# Fitting a minibinder to the loops of a Tox-PL-2 domain

How does a small protein grip a surface that water already suits so well? The target is a bacterial Tox-PL-2 domain-containing protein, possibly just one domain of it, and the site consists of loops rich in amides and carboxylates, with a few aromatic and aliphatic side chains among them. Any polar group the binder buries gives up water and needs something in return.

Target sequence: MVKLNDSQIYQEISKIVNQFELYQCYECAKAVMQWLTDNKIEGKVIELRTRYHDEDYIISDRIGNDQSITTNGKHYGVEVRGRVFDNLSVEGMTRENWLKDFHCQSEEFIITEVGE

Starting minibinder, 87 residues: GSVRIRVELSNEDFVIVEVYEELHRHYDARQFSFTIRRKSSGELLPVELLVSVTGRVFVLLDVERFSPEERESVEELLLRFKREYAQ

Predicted complex (target, then binder):
Amino acid sequence: MVKLNDSQIYQEISKIVNQFELYQCYECAKAVMQWLTDNKIEGKVIELRTRYHDEDYIISDRIGNDQSITTNGKHYGVEVRGRVFDNLSVEGMTRENWLKDFHCQSEEFIITEVGE
Amino acid sequence: GSVRIRVELSNEDFVIVEVYEELHRHYDARQFSFTIRRKSSGELLPVELLVSVTGRVFVLLDVERFSPEERESVEELLLRFKREYAQ
Repeated sequence: MVKLNDSQIYQEISKIVNQFELYQCYECAKAVMQWLTDNKIEGKVIELRTRYHDEDYIISDRIGNDQSITTNGKHYGVEVRGRVFDNLSVEGMTRENWLKDFHCQSEEFIITEVGE
Repeated sequence: GSVRIRVELSNEDFVIVEVYEELHRHYDARQFSFTIRRKSSGELLPVELLVSVTGRVFVLLDVERFSPEERESVEELLLRFKREYAQ
């Protein structure tokens, strides 16, 4: 019975997120949280939502300016051990860099953390 | 709400067939929904042009339906629309 170090945790999460496509951010977050729970590792879901309900689109610098990453103005990531993971890239990001990656028409987002 | 805009604009690869502007209540940003026609095939394709409150421009399209060169061509055409009709 071996406890995982941070590097090992990140590698396992990267394998999980790599299985998900664009528009599968919620399913990706659920799979990561399930793995964390199964391994007794703390994590939290971060919901990014456009400020206004008529803003359905979010742009990610990782994906490009010609494709929205959502159709309902919401995106999800999972923060664990100082990094945020989502379905858009294999490696985790600092929370600061993860938040800076996103744009929308109002340039305003509401950030909600959902418990472990 | 939306407002139809009458436009006669094309480039080498595409023709703008229809465009309307979506009106927003809560923020001063512009959004245009296009139907464009690929000249080579006659195919009609939806594309959107979004302009943020700070002037950032997004040209949203189904990337699987366009080659990289075509995406650049669509961007050029919609930026011309913005310059000529949406000042």

All structures and outcomes here are computed predictions, unchecked by experiment. Each design makes one or more swaps in the incumbent, the best binder so far, and is compared with it. Target residues are always labelled as such; all others belong to the binder.

## The entrance to strand 3

We begin with p.Ala29Thr and p.Gln31Leu. Predicted outcome: loss of affinity. Thr29, in the loop before strand 3, rests against target Gln105 as alanine does, and Leu31 only grazes it. However, Arg30 loses its backbone hydrogen bond to that glutamine, and Tyr27 leaves target Ser106, suggesting that the segment shifts. Neither swap is kept.

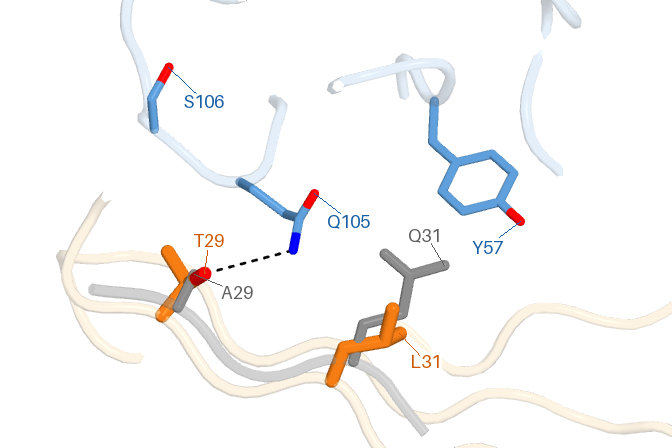
The swaps p.Ala29Thr and p.Gln31Leu, with old side chains in gray, new ones in orange, and target Tyr57, Gln105 and Ser106 in blue. Here and below, any dashes link polar atoms that lie close in one sampled model; the discussion ignores those that don't recur across predictions.

Predicted binding with p.Arg30Ser and p.Gln31Leu holds about level. Ser30 keeps the hydrogen bond to target Gln105, which needs only its backbone, although Ser52 slips off target Glu107. Leu31 is tolerated here, casting suspicion on Thr29 in the previous design without proving it responsible. The starting binder remains the incumbent.

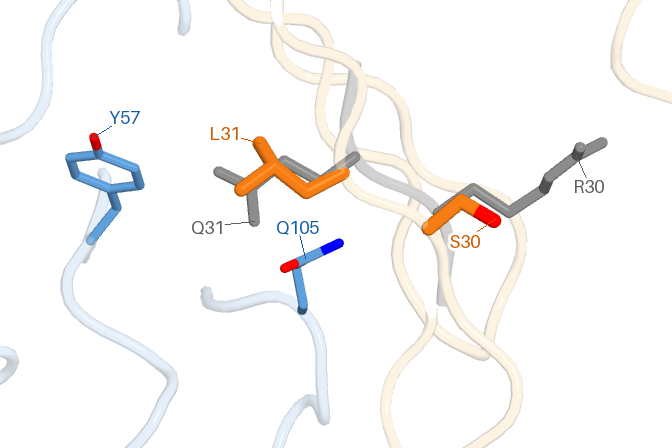
The swaps p.Arg30Ser and p.Gln31Leu beside target Tyr57 and Gln105.

## Strand 5 and the loop before strand 3

If I had to sum up the prediction for p.Phe58Trp with p.Leu60Ile in a word, it'd be better. On strand 5, Phe58 lies against target Ile59 and Asn65; the larger indole keeps both and reaches target His103, Cys104 and Gln105. Ile60 retains target Gln67 but gives up target Tyr57 and Asp66, and Arg56 loses its salt bridge to target Glu107. A broad ring spanning separate loops plausibly outweighs those losses, though neither swap is tested alone. Both are carried forward.

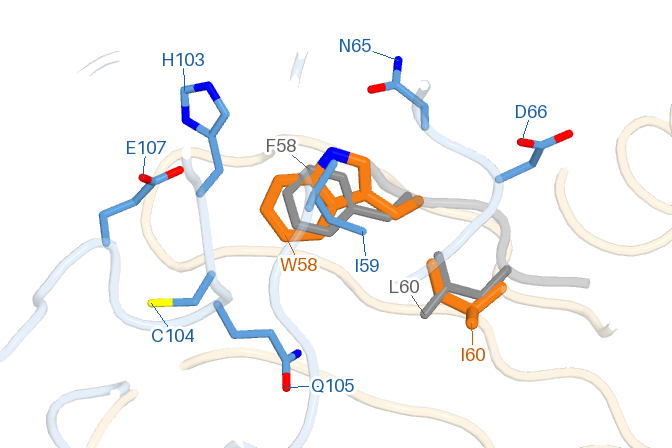
The swaps p.Phe58Trp and p.Leu60Ile among target Ile59, Asn65, Asp66, His103, Cys104, Gln105 and Glu107.

Once p.Arg25Glu and p.His26Glu are in place, the binder is predicted to bind far more loosely. In the incumbent's loop, Arg25 brushes target Asp54 and His26 leans on target Tyr52. Adjacent carboxylates might be repelled by this acidic region, but the new pose is too uncertain for its contacts to be interpreted. The pair is dropped.

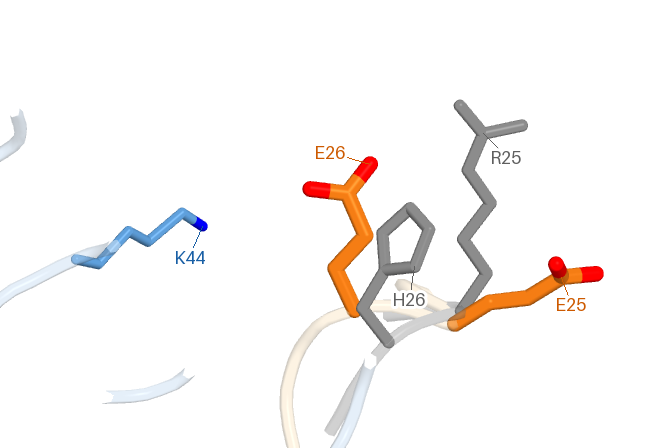
The swaps p.Arg25Glu and p.His26Glu with target Lys44, the old binder overlaid on the new pose.

## Strands 4 and 5 and the surrounding loops

Next is p.Leu50Tyr. Predicted outcome: loss of affinity. Both side chains reach from strand 4 to target Tyr57 and Gln105, but the neighbors rearrange. Trp58 loses target His103, Glu48 loses target Tyr57, and the backbone bond between Leu61 and target Asp66 gives way to one between Val59 and target Asn65. The bulkier ring may displace the sheet, and a new salt bridge from Arg56 to target Asp61 does not compensate. Leucine stays.

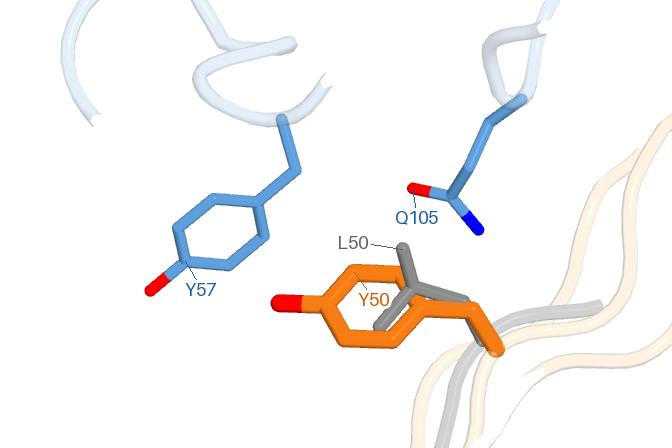
The swap p.Leu50Tyr with target Tyr57 and Gln105.

Modelled binding with p.Val53Asn worsens. Val53, in the loop joining strands 4 and 5, pairs its backbone with that of target Gln105 and nestles against target Ser106 and Glu107. Asparagine keeps the pairing and adds a hydrogen bond to the serine's backbone, but loses the glutamate. The new bond may not repay the cost of stripping water from an amide. Valine stays.

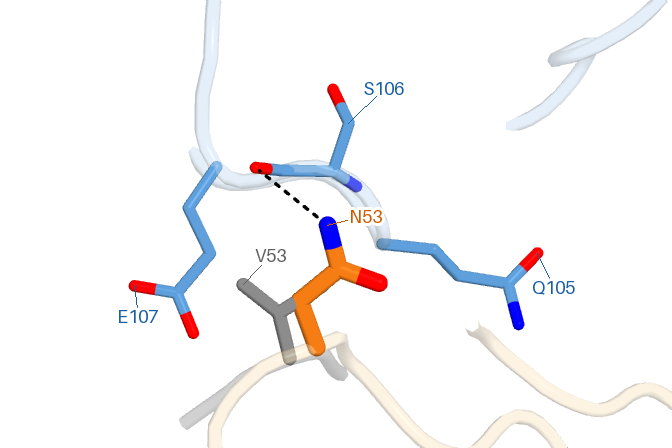
The swap p.Val53Asn beside target Gln105, Ser106 and Glu107.

Summed up briefly, the prediction for p.Trp58Val with p.Leu61Tyr is far worse. Val58 still meets target Ile59 and Asn65 but falls short of target His103, Cys104 and Gln105. Tyr61 lacks leucine's backbone bond to target Asp66, and Val51 loses its own to target Gln105. Reduced packing and broken backbone bonds could both contribute, and the incumbent stands.

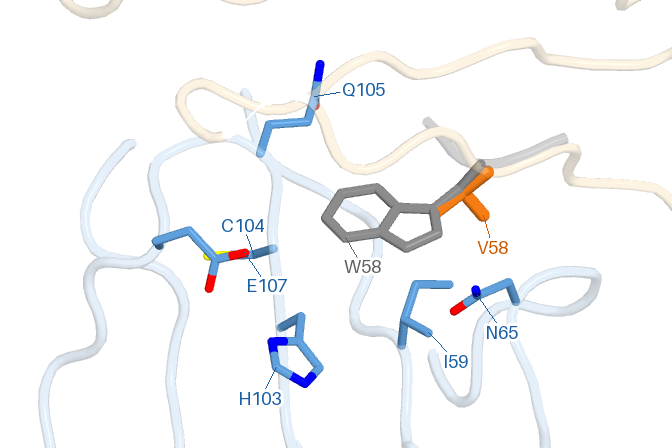
The swap p.Trp58Val with target Ile59, Asn65, His103, Cys104, Gln105 and Glu107.

Once p.Arg25Phe and p.Leu50Asn are introduced, the expected grip on the target is much looser. Phe25 finds no lasting partner. Asn50 trades leucine's packing against target Tyr57 and Gln105 for a hydrogen bond to that glutamine, which gains another from Tyr27 but loses those from the Arg30 and Val51 backbones. A polar side chain here may compete with the backbone for the same partner. Both swaps are discarded.

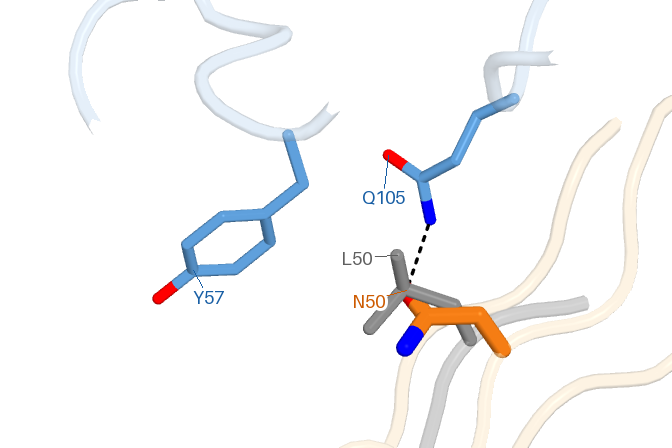
The swap p.Leu50Asn beside target Tyr57 and Gln105.

Now take p.Ala29Leu with p.Leu50Ala. Predicted outcome: loss of affinity. Leu29 extends to target Glu55, while Tyr27 withdraws from target Glu55, Gln105 and Ser106, as though crowded out. Ala50 is too short to reach target Tyr57, which gains a hydrogen bond from Glu48. Either swap could be the costly one, and neither is kept.

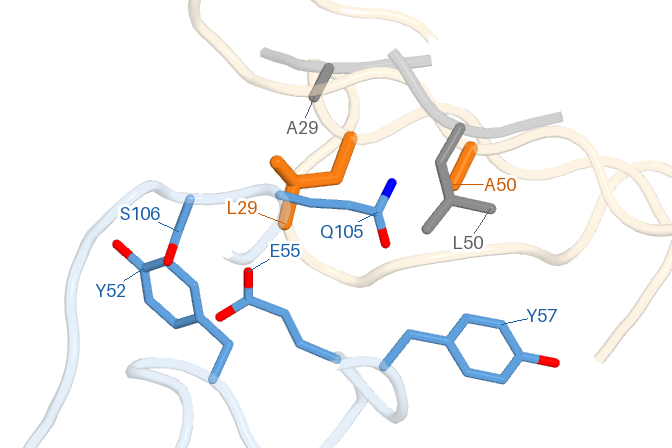
The swaps p.Ala29Leu and p.Leu50Ala among target Tyr52, Glu55, Tyr57, Gln105 and Ser106.

Computed binding with p.Arg25Lys holds roughly steady. Arginine only skims target Asp54, and lysine keeps the positive charge without a consistent contact, so little seems to be at stake. The incumbent keeps Arg25.

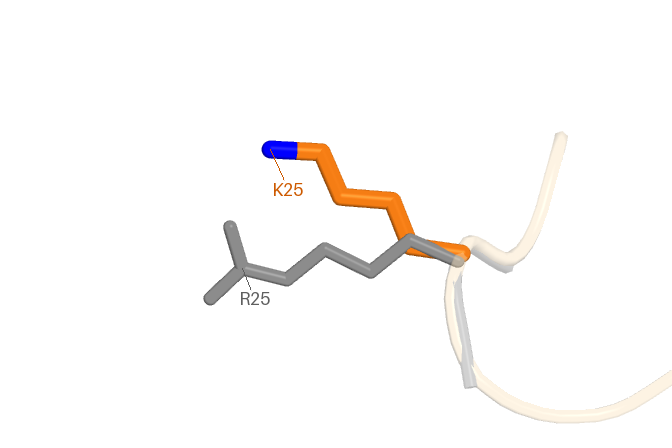
The swap p.Arg25Lys, with no target residue near enough to draw.

## The helix, the loops and the sheet

In a word, the prediction for p.His26Glu with p.Glu75Arg is better. Glu26 lies against target Tyr52, as histidine does. On the helix, Glu75 puts a negative charge near target Asp66, whereas Arg75 lightly touches target Asn65. Relief of repulsion is a reasonable inference, although the swaps are not separated. Glu26 is evidently tolerable in this setting, despite its earlier showing beside Glu25. This design becomes the incumbent.

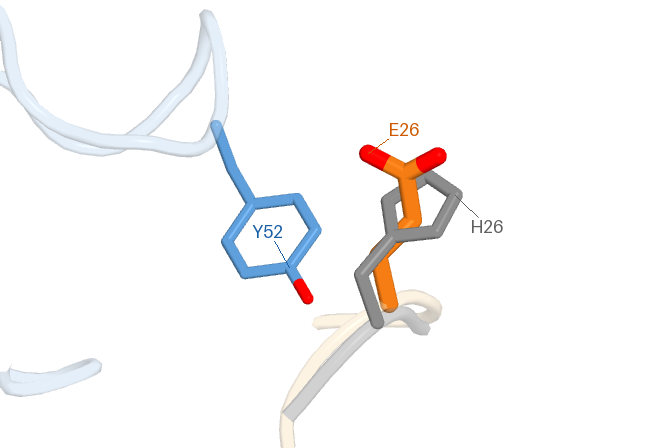
The swap p.His26Glu beside target Tyr52.

With p.Val53Ala and p.Arg71Ala installed, the binder is predicted to hold on far more loosely. Ala53 preserves the backbone pairing with target Gln105 but cannot reach target Glu107, and Ala71 removes a positive charge on the helix that grazes target Asp66. Hydrogen bonds from Val51 to target Gln105 and from Arg56 to target His103 also disappear. Lost packing and lost attraction may both matter, and the pair is dropped.

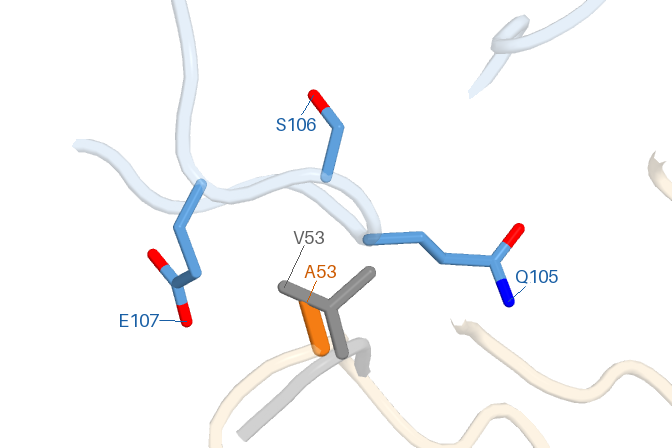
The swap p.Val53Ala with target Gln105, Ser106 and Glu107.

Consider p.Glu48Tyr with p.Leu61Thr. Predicted outcome: essentially no change in affinity. Tyr48, on strand 4, takes over glutamate's contact with target Tyr57. Thr61 keeps the backbone pairing with target Asp66 and adds a hydrogen bond to that backbone, while the Val63 backbone bonds to target Gln67. Such bonds may merely replace those made with water. The incumbent stands.

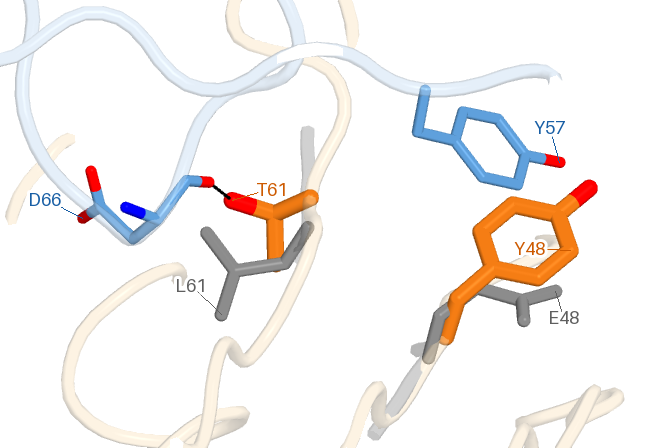
The swaps p.Glu48Tyr and p.Leu61Thr with target Tyr57 and Asp66.

Predicted binding with p.Phe34Val improves. Neither side chain at this strand 3 position touches the target consistently, so the contacts do not explain the gain. Valine favors strands and might help the sheet settle, but that is conjecture. Val34 joins the incumbent.

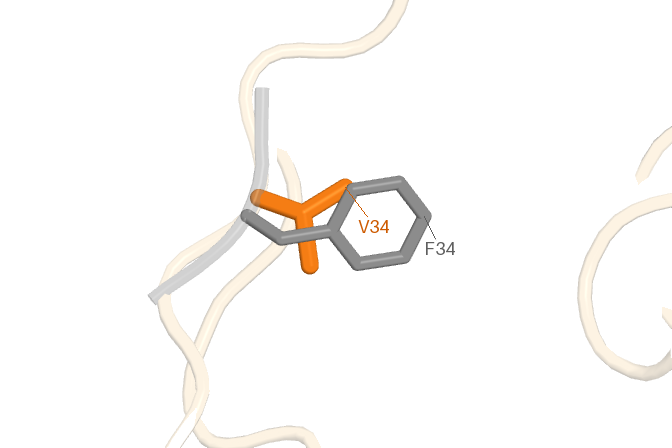
The swap p.Phe34Val, with no target residue close enough to show.

## In and around strand 5

My one-word summary of the prediction for p.Val53His with p.Val63Gln is worse. His53 keeps valine's contacts and, like asparagine earlier, bonds to the backbone of target Ser106. Gln63, in the loop after strand 5, exchanges packing against target Asp66 for a bond to the backbone of target Asn65. Meanwhile Ile60 lifts off target Asp66 and Gln67, so the added polar bonds may come at the expense of fit. Both valines stay.

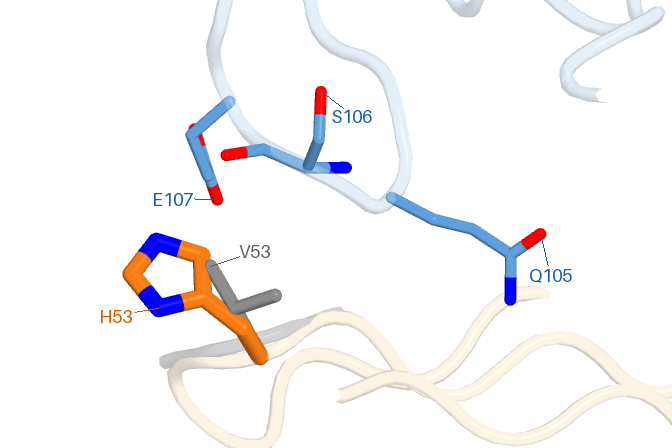
The swap p.Val53His beside target Gln105, Ser106 and Glu107.

Once p.Glu48Asn and p.Trp58Phe are made, modelled binding is much looser. The shorter Asn48 scarcely reaches target Tyr57. Phe58 retains target Ile59, His103 and Cys104 but loses target Asn65 and Gln105, and neighboring Arg56 and Ile60 also shed contacts. This fits the idea that the site needs the indole's full span, though Asn48 may share the blame. Neither swap is kept.

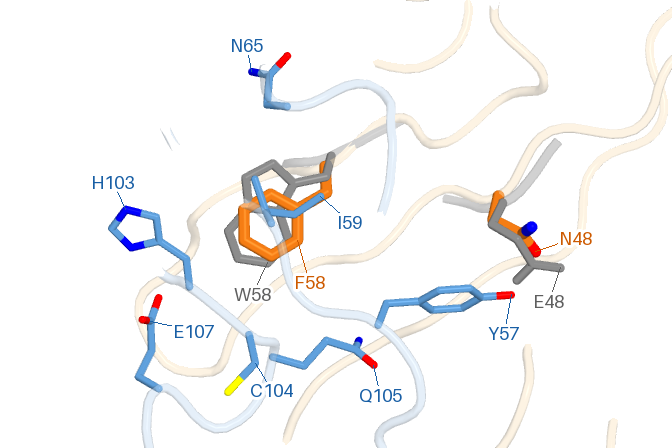
The swaps p.Glu48Asn and p.Trp58Phe among target Tyr57, Ile59, Asn65, His103, Cys104, Gln105 and Glu107.

Next come p.Ser67Thr and p.Lys82Tyr. Predicted outcome: about the same affinity. Position 67 lies in the loop before the helix and position 82 within the helix. Neither engages the target steadily before or after, which probably explains the indifference. The incumbent is unchanged.

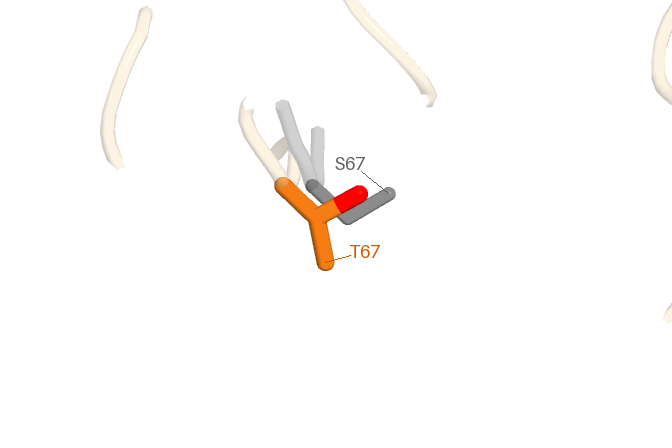
The swap p.Ser67Thr, with no target residue within drawing range.

Expected binding with p.Gln31His and p.Arg56Asn holds about even. His31 remains at the fringe of target Tyr57 and Gln105. Asn56 gives up arginine's hydrogen bond and packing with target His103 and only brushes target Glu107. Either those contacts are dispensable, or new ones, from Tyr27 to target Asp54 and Val53 to target Gln105, offset them. These swaps are not carried forward.

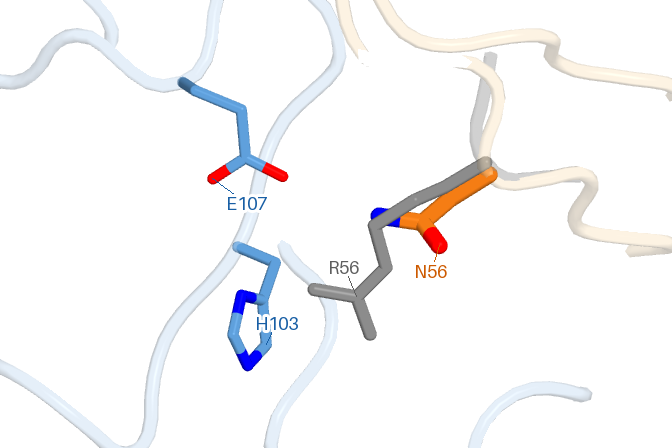
The swap p.Arg56Asn with target His103 and Glu107.

If I had to sum up the prediction for p.Val63Leu, it'd be far worse. Val63 fits against target Asp66 and Gln67; leucine keeps only the aspartate, and Ile60 loses target Ile59. Both side chains are nonpolar, so shape is the likely issue: a longer one may unseat this loop, as glutamine perhaps does too. Valine stays.

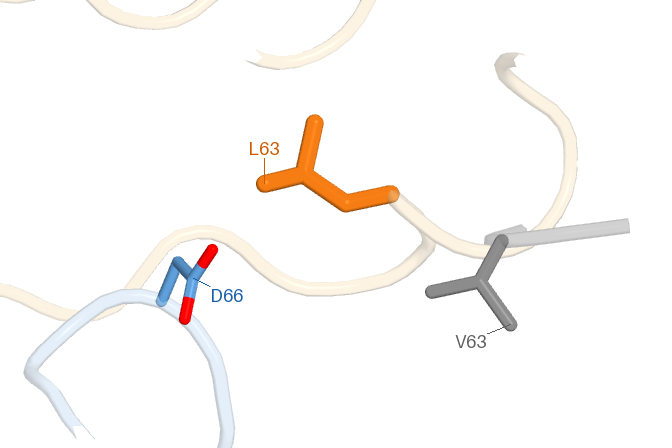
The swap p.Val63Leu with target Asp66, the old binder overlaid on the new pose.

## The whole interface

The best design overall carries p.His26Glu, p.Phe34Val, p.Phe58Trp, p.Leu60Ile and p.Glu75Arg. It is predicted to bind far better than the start, with a confidently modelled interface.

Final sequence: GSVRIRVELSNEDFVIVEVYEELHREYDARQFSVTIRRKSSGELLPVELLVSVTGRVWVILDVERFSPEERESVRELLLRFKREYAQ

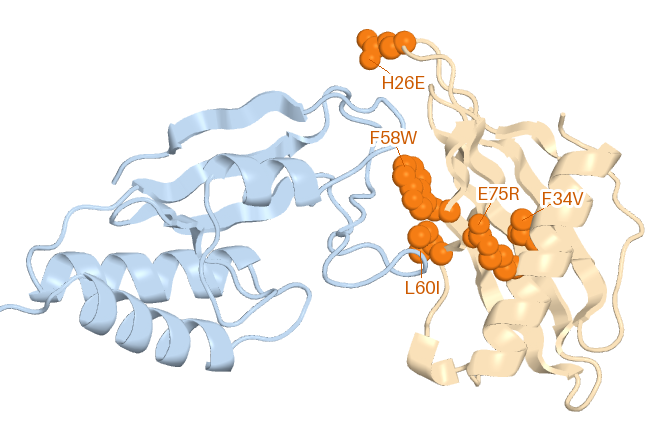
The final complex, with the target in pale blue, the binder in pale orange, and side chains that differ from the start as orange spheres.

The predictions favor meeting this polar site with backbone hydrogen bonds surrounded by closely fitted, largely nonpolar side chains. Target Gln105 is the hub: the backbones of Arg30, Val51 and Val53 bond to it, while Tyr27, Ala29, Leu50, Ser52 and Trp58 enclose it. The Leu61 backbone pairs with target Asp66 on a neighboring loop.

The preferred side chains are a broad aromatic at position 58, a medium aliphatic at 50, and compact, branched valines at 53 and 63. Single swaps support the choices at 50, 53 and 63. The case for tryptophan rests on paired swaps, as does the case for a small residue at 29 and positive charge at 25, 71 and 75, near the target's aspartates. Valine is also favored at 34, for reasons the contacts leave open.

The predictions argue against enlarging or shrinking the fitted side chains, clustering negative charge near target Asp54 or Asp66, and trading snug packing or backbone bonds for an extra side-chain hydrogen bond.